# Designing a nanobody against a Nitrosopumilus output domain-containing protein

The target, Nitrosopumilus output domain-containing protein from Nitrososphaerota: MNLIQLQSSQSVSSNDSRAALVLSIEIVLMRKGGPQYHQVLARLERDYECKIFDCYEHPEFLKSVLQEVYPNDYQRIIDDLIVELDEMATQKEIAEFLNLLR

The starting nanobody, numbered sequentially along its chain: QVQLQESGGGLVQAGDSLRLSCAASGRTSSIYAMGWFRQAPGKEREFVAASGRSTVVSDSVKGRFTISRNNAKNTVYLQMNSLKPEDTAVYYCVALSYSSSGQSNPASGTVYWGQGTQVTVSS

All structures and binding effects described here are computed, and none has been measured.

## CDR2 and the neighboring loops

What happens when the starting nanobody takes Gly52Leu in CDR2 and Ser97Ala in CDR3?

The variant scores below the starting design, which remains the current lead. Gly52 only grazes the target's Ile27, and Ser97 has no consistent contact. The mutated nanobody cannot be placed reliably. Leucine may crowd a space suited to glycine, but the two effects cannot be separated.

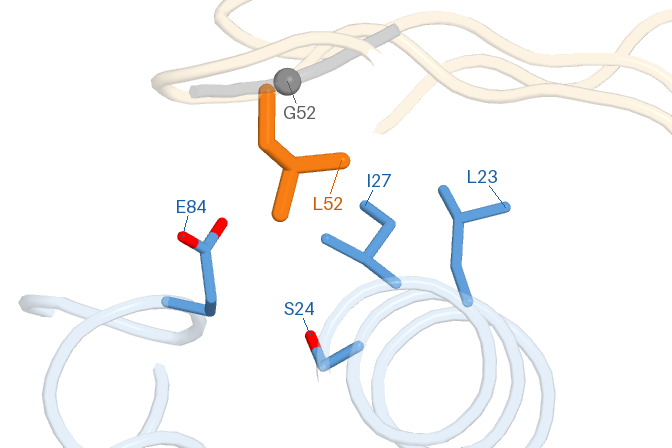
Gly52Leu near target Leu23, Ser24, Ile27 and Glu84, with the old side chain gray, the new one orange and target residues blue. Throughout, dashed lines are the polar contacts of just the one model drawn; a bond that most other predictions lack is treated as absent in the text.

How does Ala50Glu in CDR2 fare?

It is predicted to weaken binding greatly. Ala50 rests against Ile27 on a target helix, whereas the glutamate variant finds no dependable binding position. Burying a carboxylate against a hydrocarbon side chain is probably too costly.

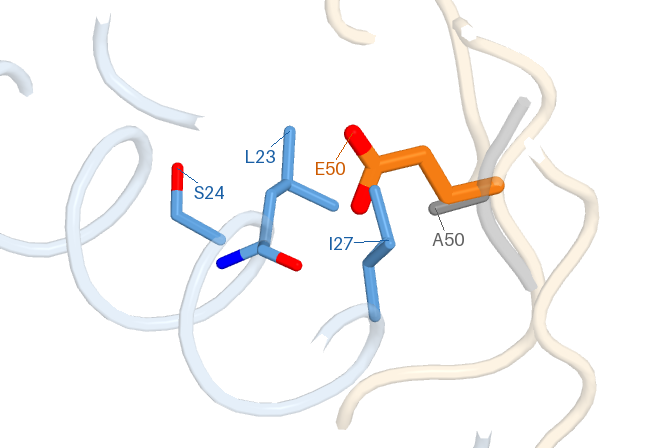
Ala50Glu overlaid on the earlier pose, with target Leu23, Ser24 and Ile27.

What does Ser54Ala, also in CDR2, do?

This variant scores above the current lead and replaces it. Ser54 only brushes the target's Ile27 and Arg31, while Ala54 settles against Arg31. Elsewhere, binder Arg53 meets target Glu84, Asp59 meets target Leu41, and the Ser99 backbone hydrogen-bonds to target Glu87. Removing the hydroxyl may let the loop sit closer to a partly nonpolar surface.

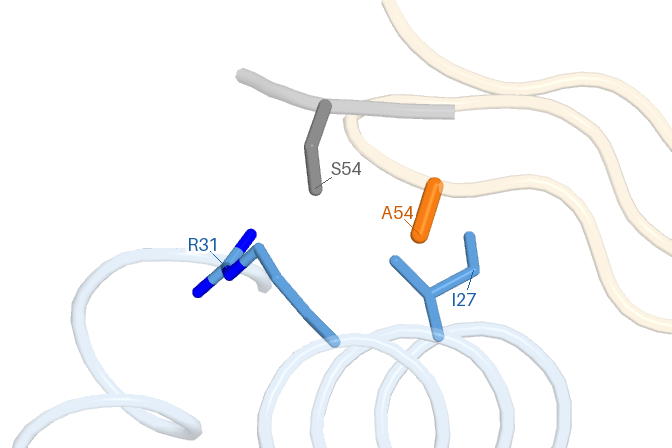
Ser54Ala with target Ile27 and Arg31.

How do Ala33Leu in CDR1 and Val111Ala in CDR3 work together?

The pair is expected to make a weaker binder. Leu33 lies against the target's Leu23 and Ile27, where alanine barely reached Ile27. However, Ala111 keeps valine's contact with target Asp16 without reaching Met88, and binder Ala54 leaves target Arg31. These losses may outweigh the added hydrophobic contact, though neither mutation can be blamed alone.

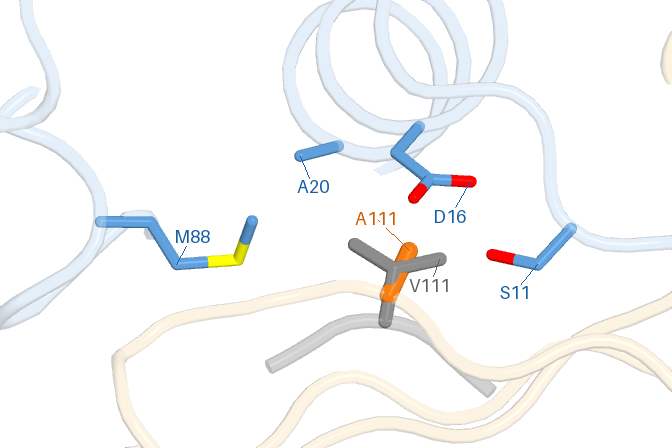
Val111Ala with target Ser11, Asp16, Ala20 and Met88.

## CDR3 and position 50

What follows from Gly109Ala in CDR3?

Predicted binding becomes much weaker. Gly109 has no lasting contact with the target, yet the alanine variant has no trustworthy placement. Contacts do not explain this, but glycine permits backbone angles that alanine disfavors, and the loop may need them.

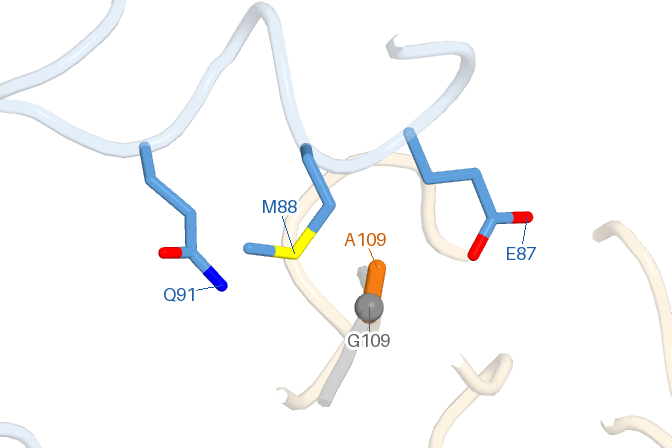
Gly109Ala with target Glu87, Met88 and Gln91.

What is the effect of Ser99Leu in the same loop?

The variant scores far below the current lead. Ser99 hydrogen-bonds to the target's Glu87 through both backbone and side chain, while leucine hardly reaches it. Binder Tyr32 gains a hydrogen bond to the target's Glu84 backbone, but Ala50, Arg53 and Ala54 lose their contacts with target Ile27, Glu84 and Arg31, respectively. A bulky side chain with no hydrogen-bond donor seems poorly suited to this acidic spot.

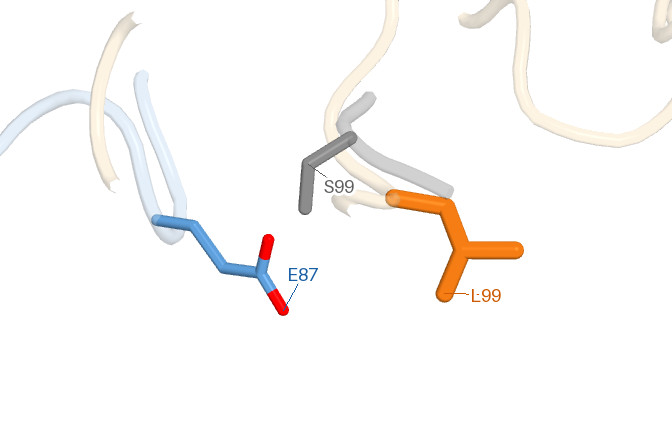
Ser99Leu with target Glu87.

Where does Thr110Pro in CDR3 leave the design?

A much weaker binder is expected. Thr110 lightly touches the target's Met88 and Gln91, and with proline the modelled complex becomes uncertain. Proline restricts the backbone and removes its amide hydrogen, either of which could distort the loop.

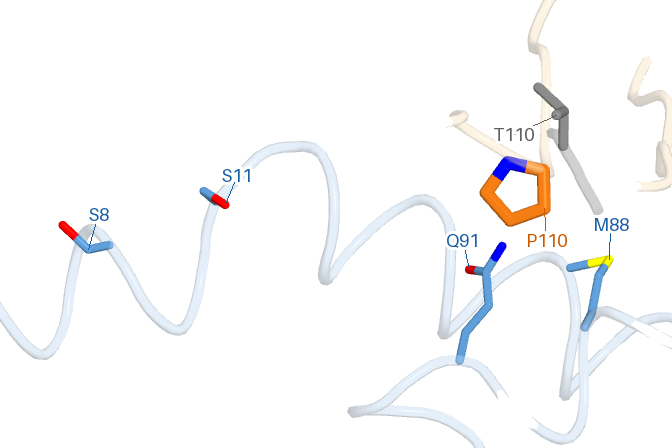
Thr110Pro with target Ser8, Ser11, Met88 and Gln91.

How does Ala50Val in CDR2 compare with the current lead?

It scores far above it and becomes the new lead. Valine keeps alanine's contact with the target's Ile27 and also reaches Leu23, plausibly filling a hydrophobic gap. Binder Ala54 now rests against target Ile27 and Met30, and framework Glu44 forms a salt bridge with target Arg18, although binder Asp59 loses a hydrogen bond to target His38.

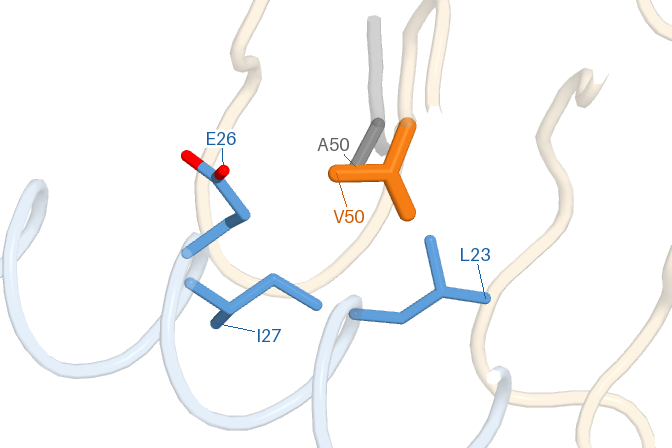
Ala50Val with target Leu23, Glu26 and Ile27.

What does Ser99Asp in CDR3 do?

The mutation is predicted to weaken binding sharply. Serine's backbone hydrogen bond to the target's Glu87 gives way to a marginal contact, perhaps because the two carboxylates repel. Binder Tyr32 again gains a hydrogen bond to the target's Glu84 backbone, but the salt bridge from binder Glu44 to target Arg18 disappears. Polarity alone appears insufficient here.

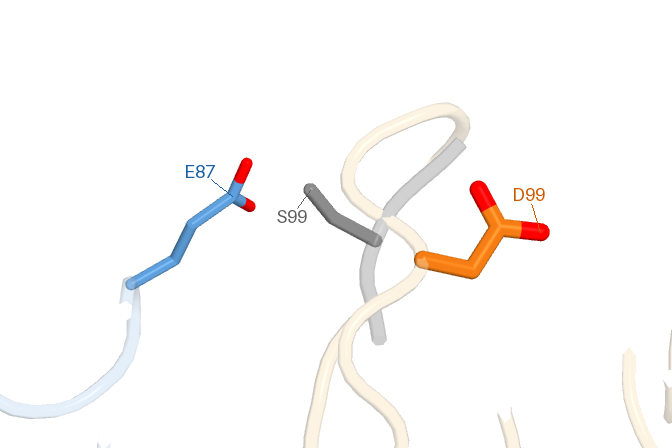
Ser99Asp with target Glu87.

How does the design respond to Pro106Arg in CDR3?

It scores far below the current lead. Neither residue makes a persistent target contact, but the nanobody shifts: its Leu96 leaves target Met88, and its Ser99 loses the backbone hydrogen bond to target Glu87. Proline's rigidity may help position the residues that do touch the target.

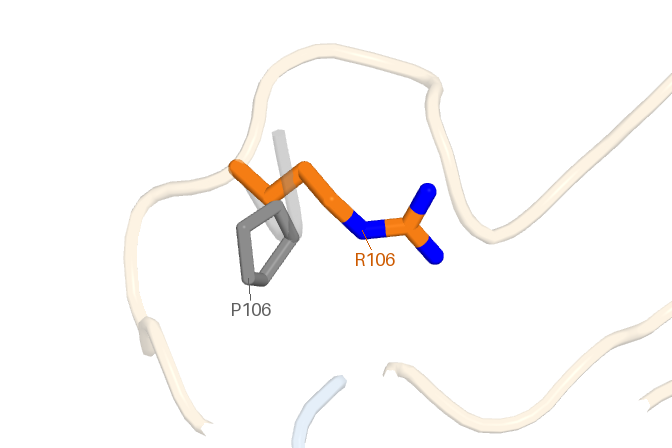
Pro106Arg with the old binder overlaid on the new pose, and no target residue close enough to draw.

What about Ala107Ile, one residue further along?

This variant is expected to be a far weaker binder. Ala107 has no regular target partner, and the isoleucine version cannot be positioned with confidence. The contacts offer no explanation, though a larger, branched side chain might disturb the loop's fold.

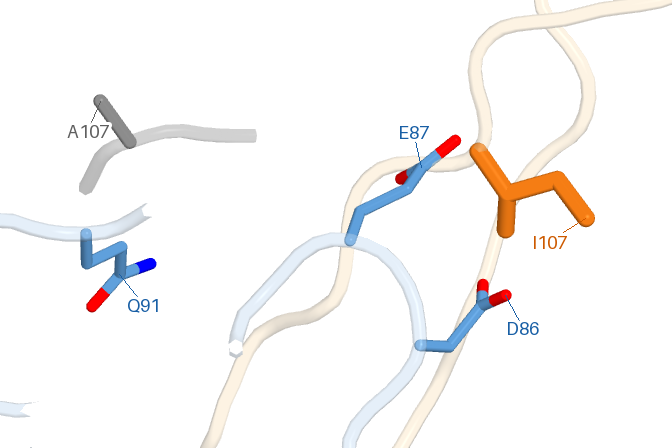
Ala107Ile overlaid on the earlier pose, with target Asp86, Glu87 and Gln91.

## CDR1 and the target's acidic stretch

What comes of combining Tyr32Arg in CDR1 with Asp59Glu in CDR2?

Together they are predicted to strengthen binding, and both pass into the new lead. Tyr32 lay against the target's Met88, whereas Arg32 forms a salt bridge with Asp86 and hydrogen-bonds to the Leu85 backbone. The longer Glu59 keeps the contact with target Leu41 and adds a hydrogen bond to His38.

Binder Leu96 loses target Met88, and Ser99 loses its backbone bond to target Glu87. The new polar links plausibly outweigh these losses, but neither mutation can claim the gain alone.

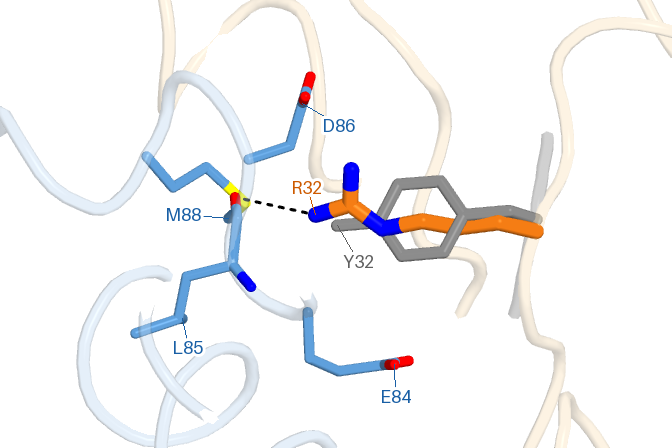
Tyr32Arg with target Glu84, Leu85, Asp86 and Met88.

What happens with Arg32Tyr in CDR1 plus Ser99Ala in CDR3?

The variant scores far below the current lead. Tyrosine returns to the target's Met88, giving up the Asp86 salt bridge and the Leu85 backbone bond. Alanine lacks the hydroxyl that Ser99 bonds to target Glu87 and scarcely touches that residue. Binder Val111 also loses target Met88. Both mutations remove polar links to the same acidic stretch, so either or both may be responsible.

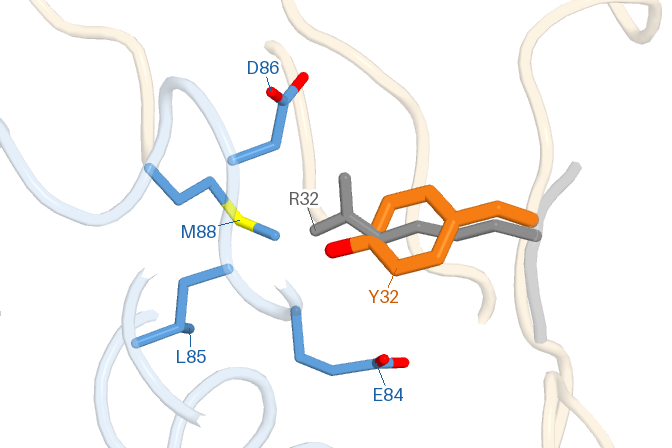
Arg32Tyr with target Glu84, Leu85, Asp86 and Met88.

How does Arg32Ile fare on its own?

Binding is predicted to weaken greatly, and no reliable complex emerges. Isoleucine's side chain can neither pair with the target's Asp86 nor donate a hydrogen bond to the Leu85 backbone. This supports a role for arginine's reach and charge, although branching near the backbone could also upset CDR1.

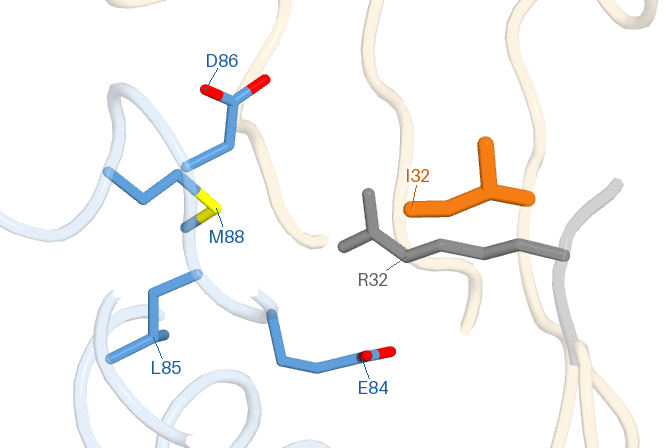
Arg32Ile with target Glu84, Leu85, Asp86 and Met88.

## Positions 111 and 50 against the target's helices

What is the result of Val111Met in CDR3?

A far weaker binder is expected. Val111 sits against the target's Asp16 and Met88, while the methionine variant has no convincing placement. The longer, more flexible side chain may not fit the space between them.

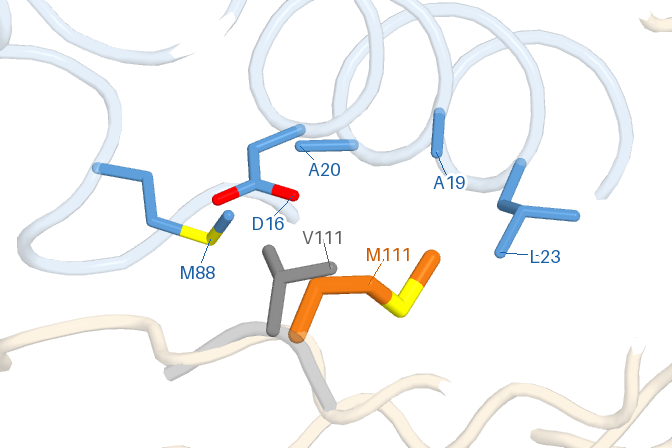
Val111Met overlaid on the earlier pose, with target Asp16, Ala19, Ala20, Leu23 and Met88.

And what does Val111Ile do?

It scores far below the current lead. Isoleucine keeps the target's Asp16 and gains Ala19 and Ala20, but loses Met88. Binder Arg53 also loses its backbone hydrogen bond to target Arg31. One extra carbon may be enough to unsettle the fit, even while creating new contacts.

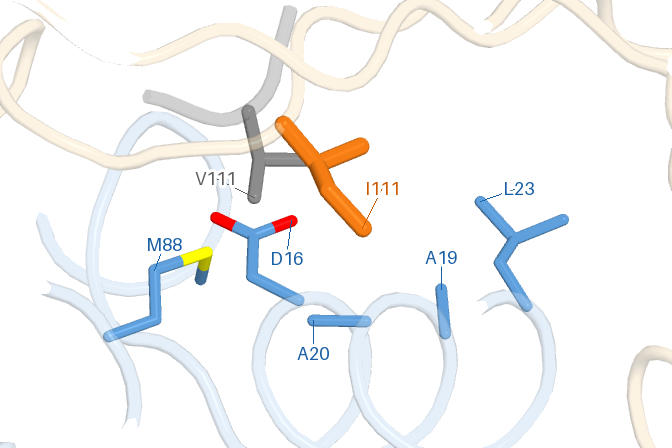
Val111Ile with target Asp16, Ala19, Ala20, Leu23 and Met88.

How does Val50Arg in CDR2 turn out?

It is predicted to weaken binding severely. Valine nestles against the target's Leu23 and Ile27, whereas arginine leaves the nanobody's placement unresolved. Like glutamate earlier, it is long and charged, which suggests that this hydrophobic site is a poor home for either charge.

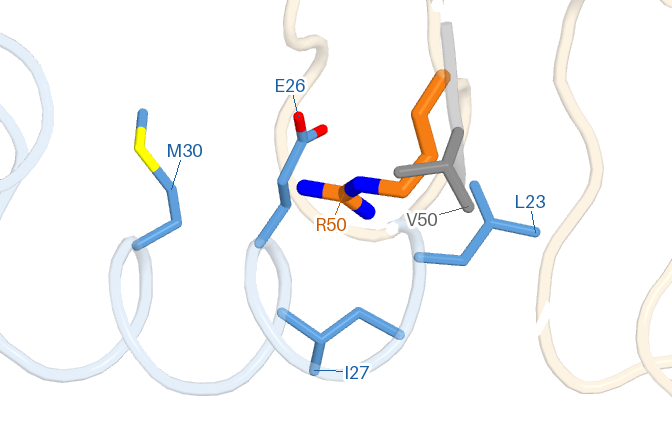
Val50Arg with target Leu23, Glu26, Ile27 and Met30.

What does the reversion Val50Ala do?

The variant scores far below the current lead. Alanine only skims the target's Leu23 and Ile27. Binder Ala54 loses Ile27 too, and Arg53 loses its backbone bond to target Arg31, while framework Lys62 gains contact with target His38. Valine's two extra methyl groups appear to fill the site and help seat CDR2.

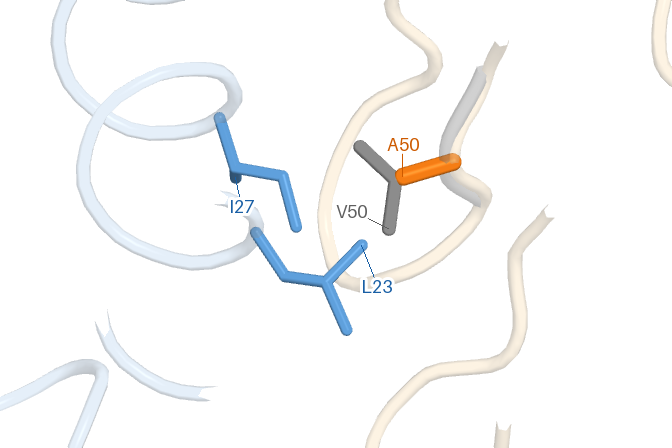
Val50Ala with target Leu23 and Ile27, the old binder overlaid on the new pose.

## What the target wants from a binder

The best design carries Tyr32Arg, Ala50Val, Ser54Ala and Asp59Glu. It scores far above the starting nanobody, and its interface is predicted with confidence.

Its sequence is: QVQLQESGGGLVQAGDSLRLSCAASGRTSSIRAMGWFRQAPGKEREFVAVSGRATVVSESVKGRFTISRNNAKNTVYLQMNSLKPEDTAVYYCVALSYSSSGQSNPASGTVYWGQGTQVTVSS

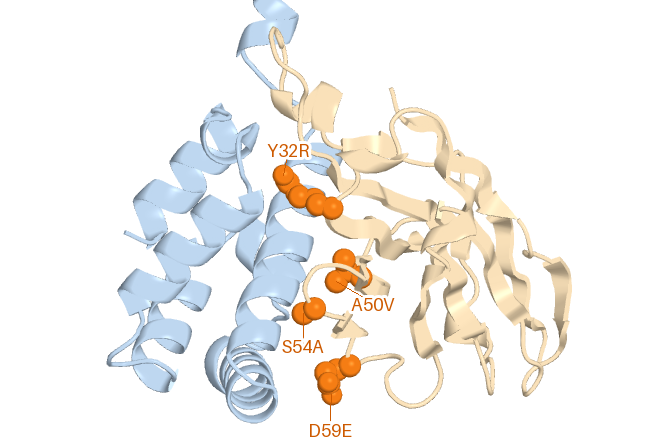
The final complex, with the target pale blue, the binder pale orange and side chains that differ from the start as orange spheres.

The predictions favor close-fitting nonpolar side chains over the target's Leu23 and Ile27. Binder Phe37, Phe47, Val94 and Leu96 surround Leu23, while Trp113 hydrogen-bonds to nearby target Asp16, though none of these was varied. Valine is the best residue tried at binder position 50, and alanine is preferred to serine at 54, beside target Ile27 and Met30. Position 111 also favors valine, which spans target Asp16 and Met88.

Along the target's acidic stretch, the predictions favor hydrogen-bond donors and positive charge: binder Arg32 at target Leu85 and Asp86, Ser99 at Glu87, and the unvaried Arg53 at Glu84. Binder Glu59 reaches target His38, although its separate contribution is unknown.

The predictions disfavor charged residues or alanine at binder position 50, isoleucine at 32, leucine or aspartate at 99, and anything tried that is larger than valine at 111. They also favor keeping Pro106, Ala107, Gly109 and Thr110, which had little direct contact when mutated but may hold CDR3 in the shape this target needs.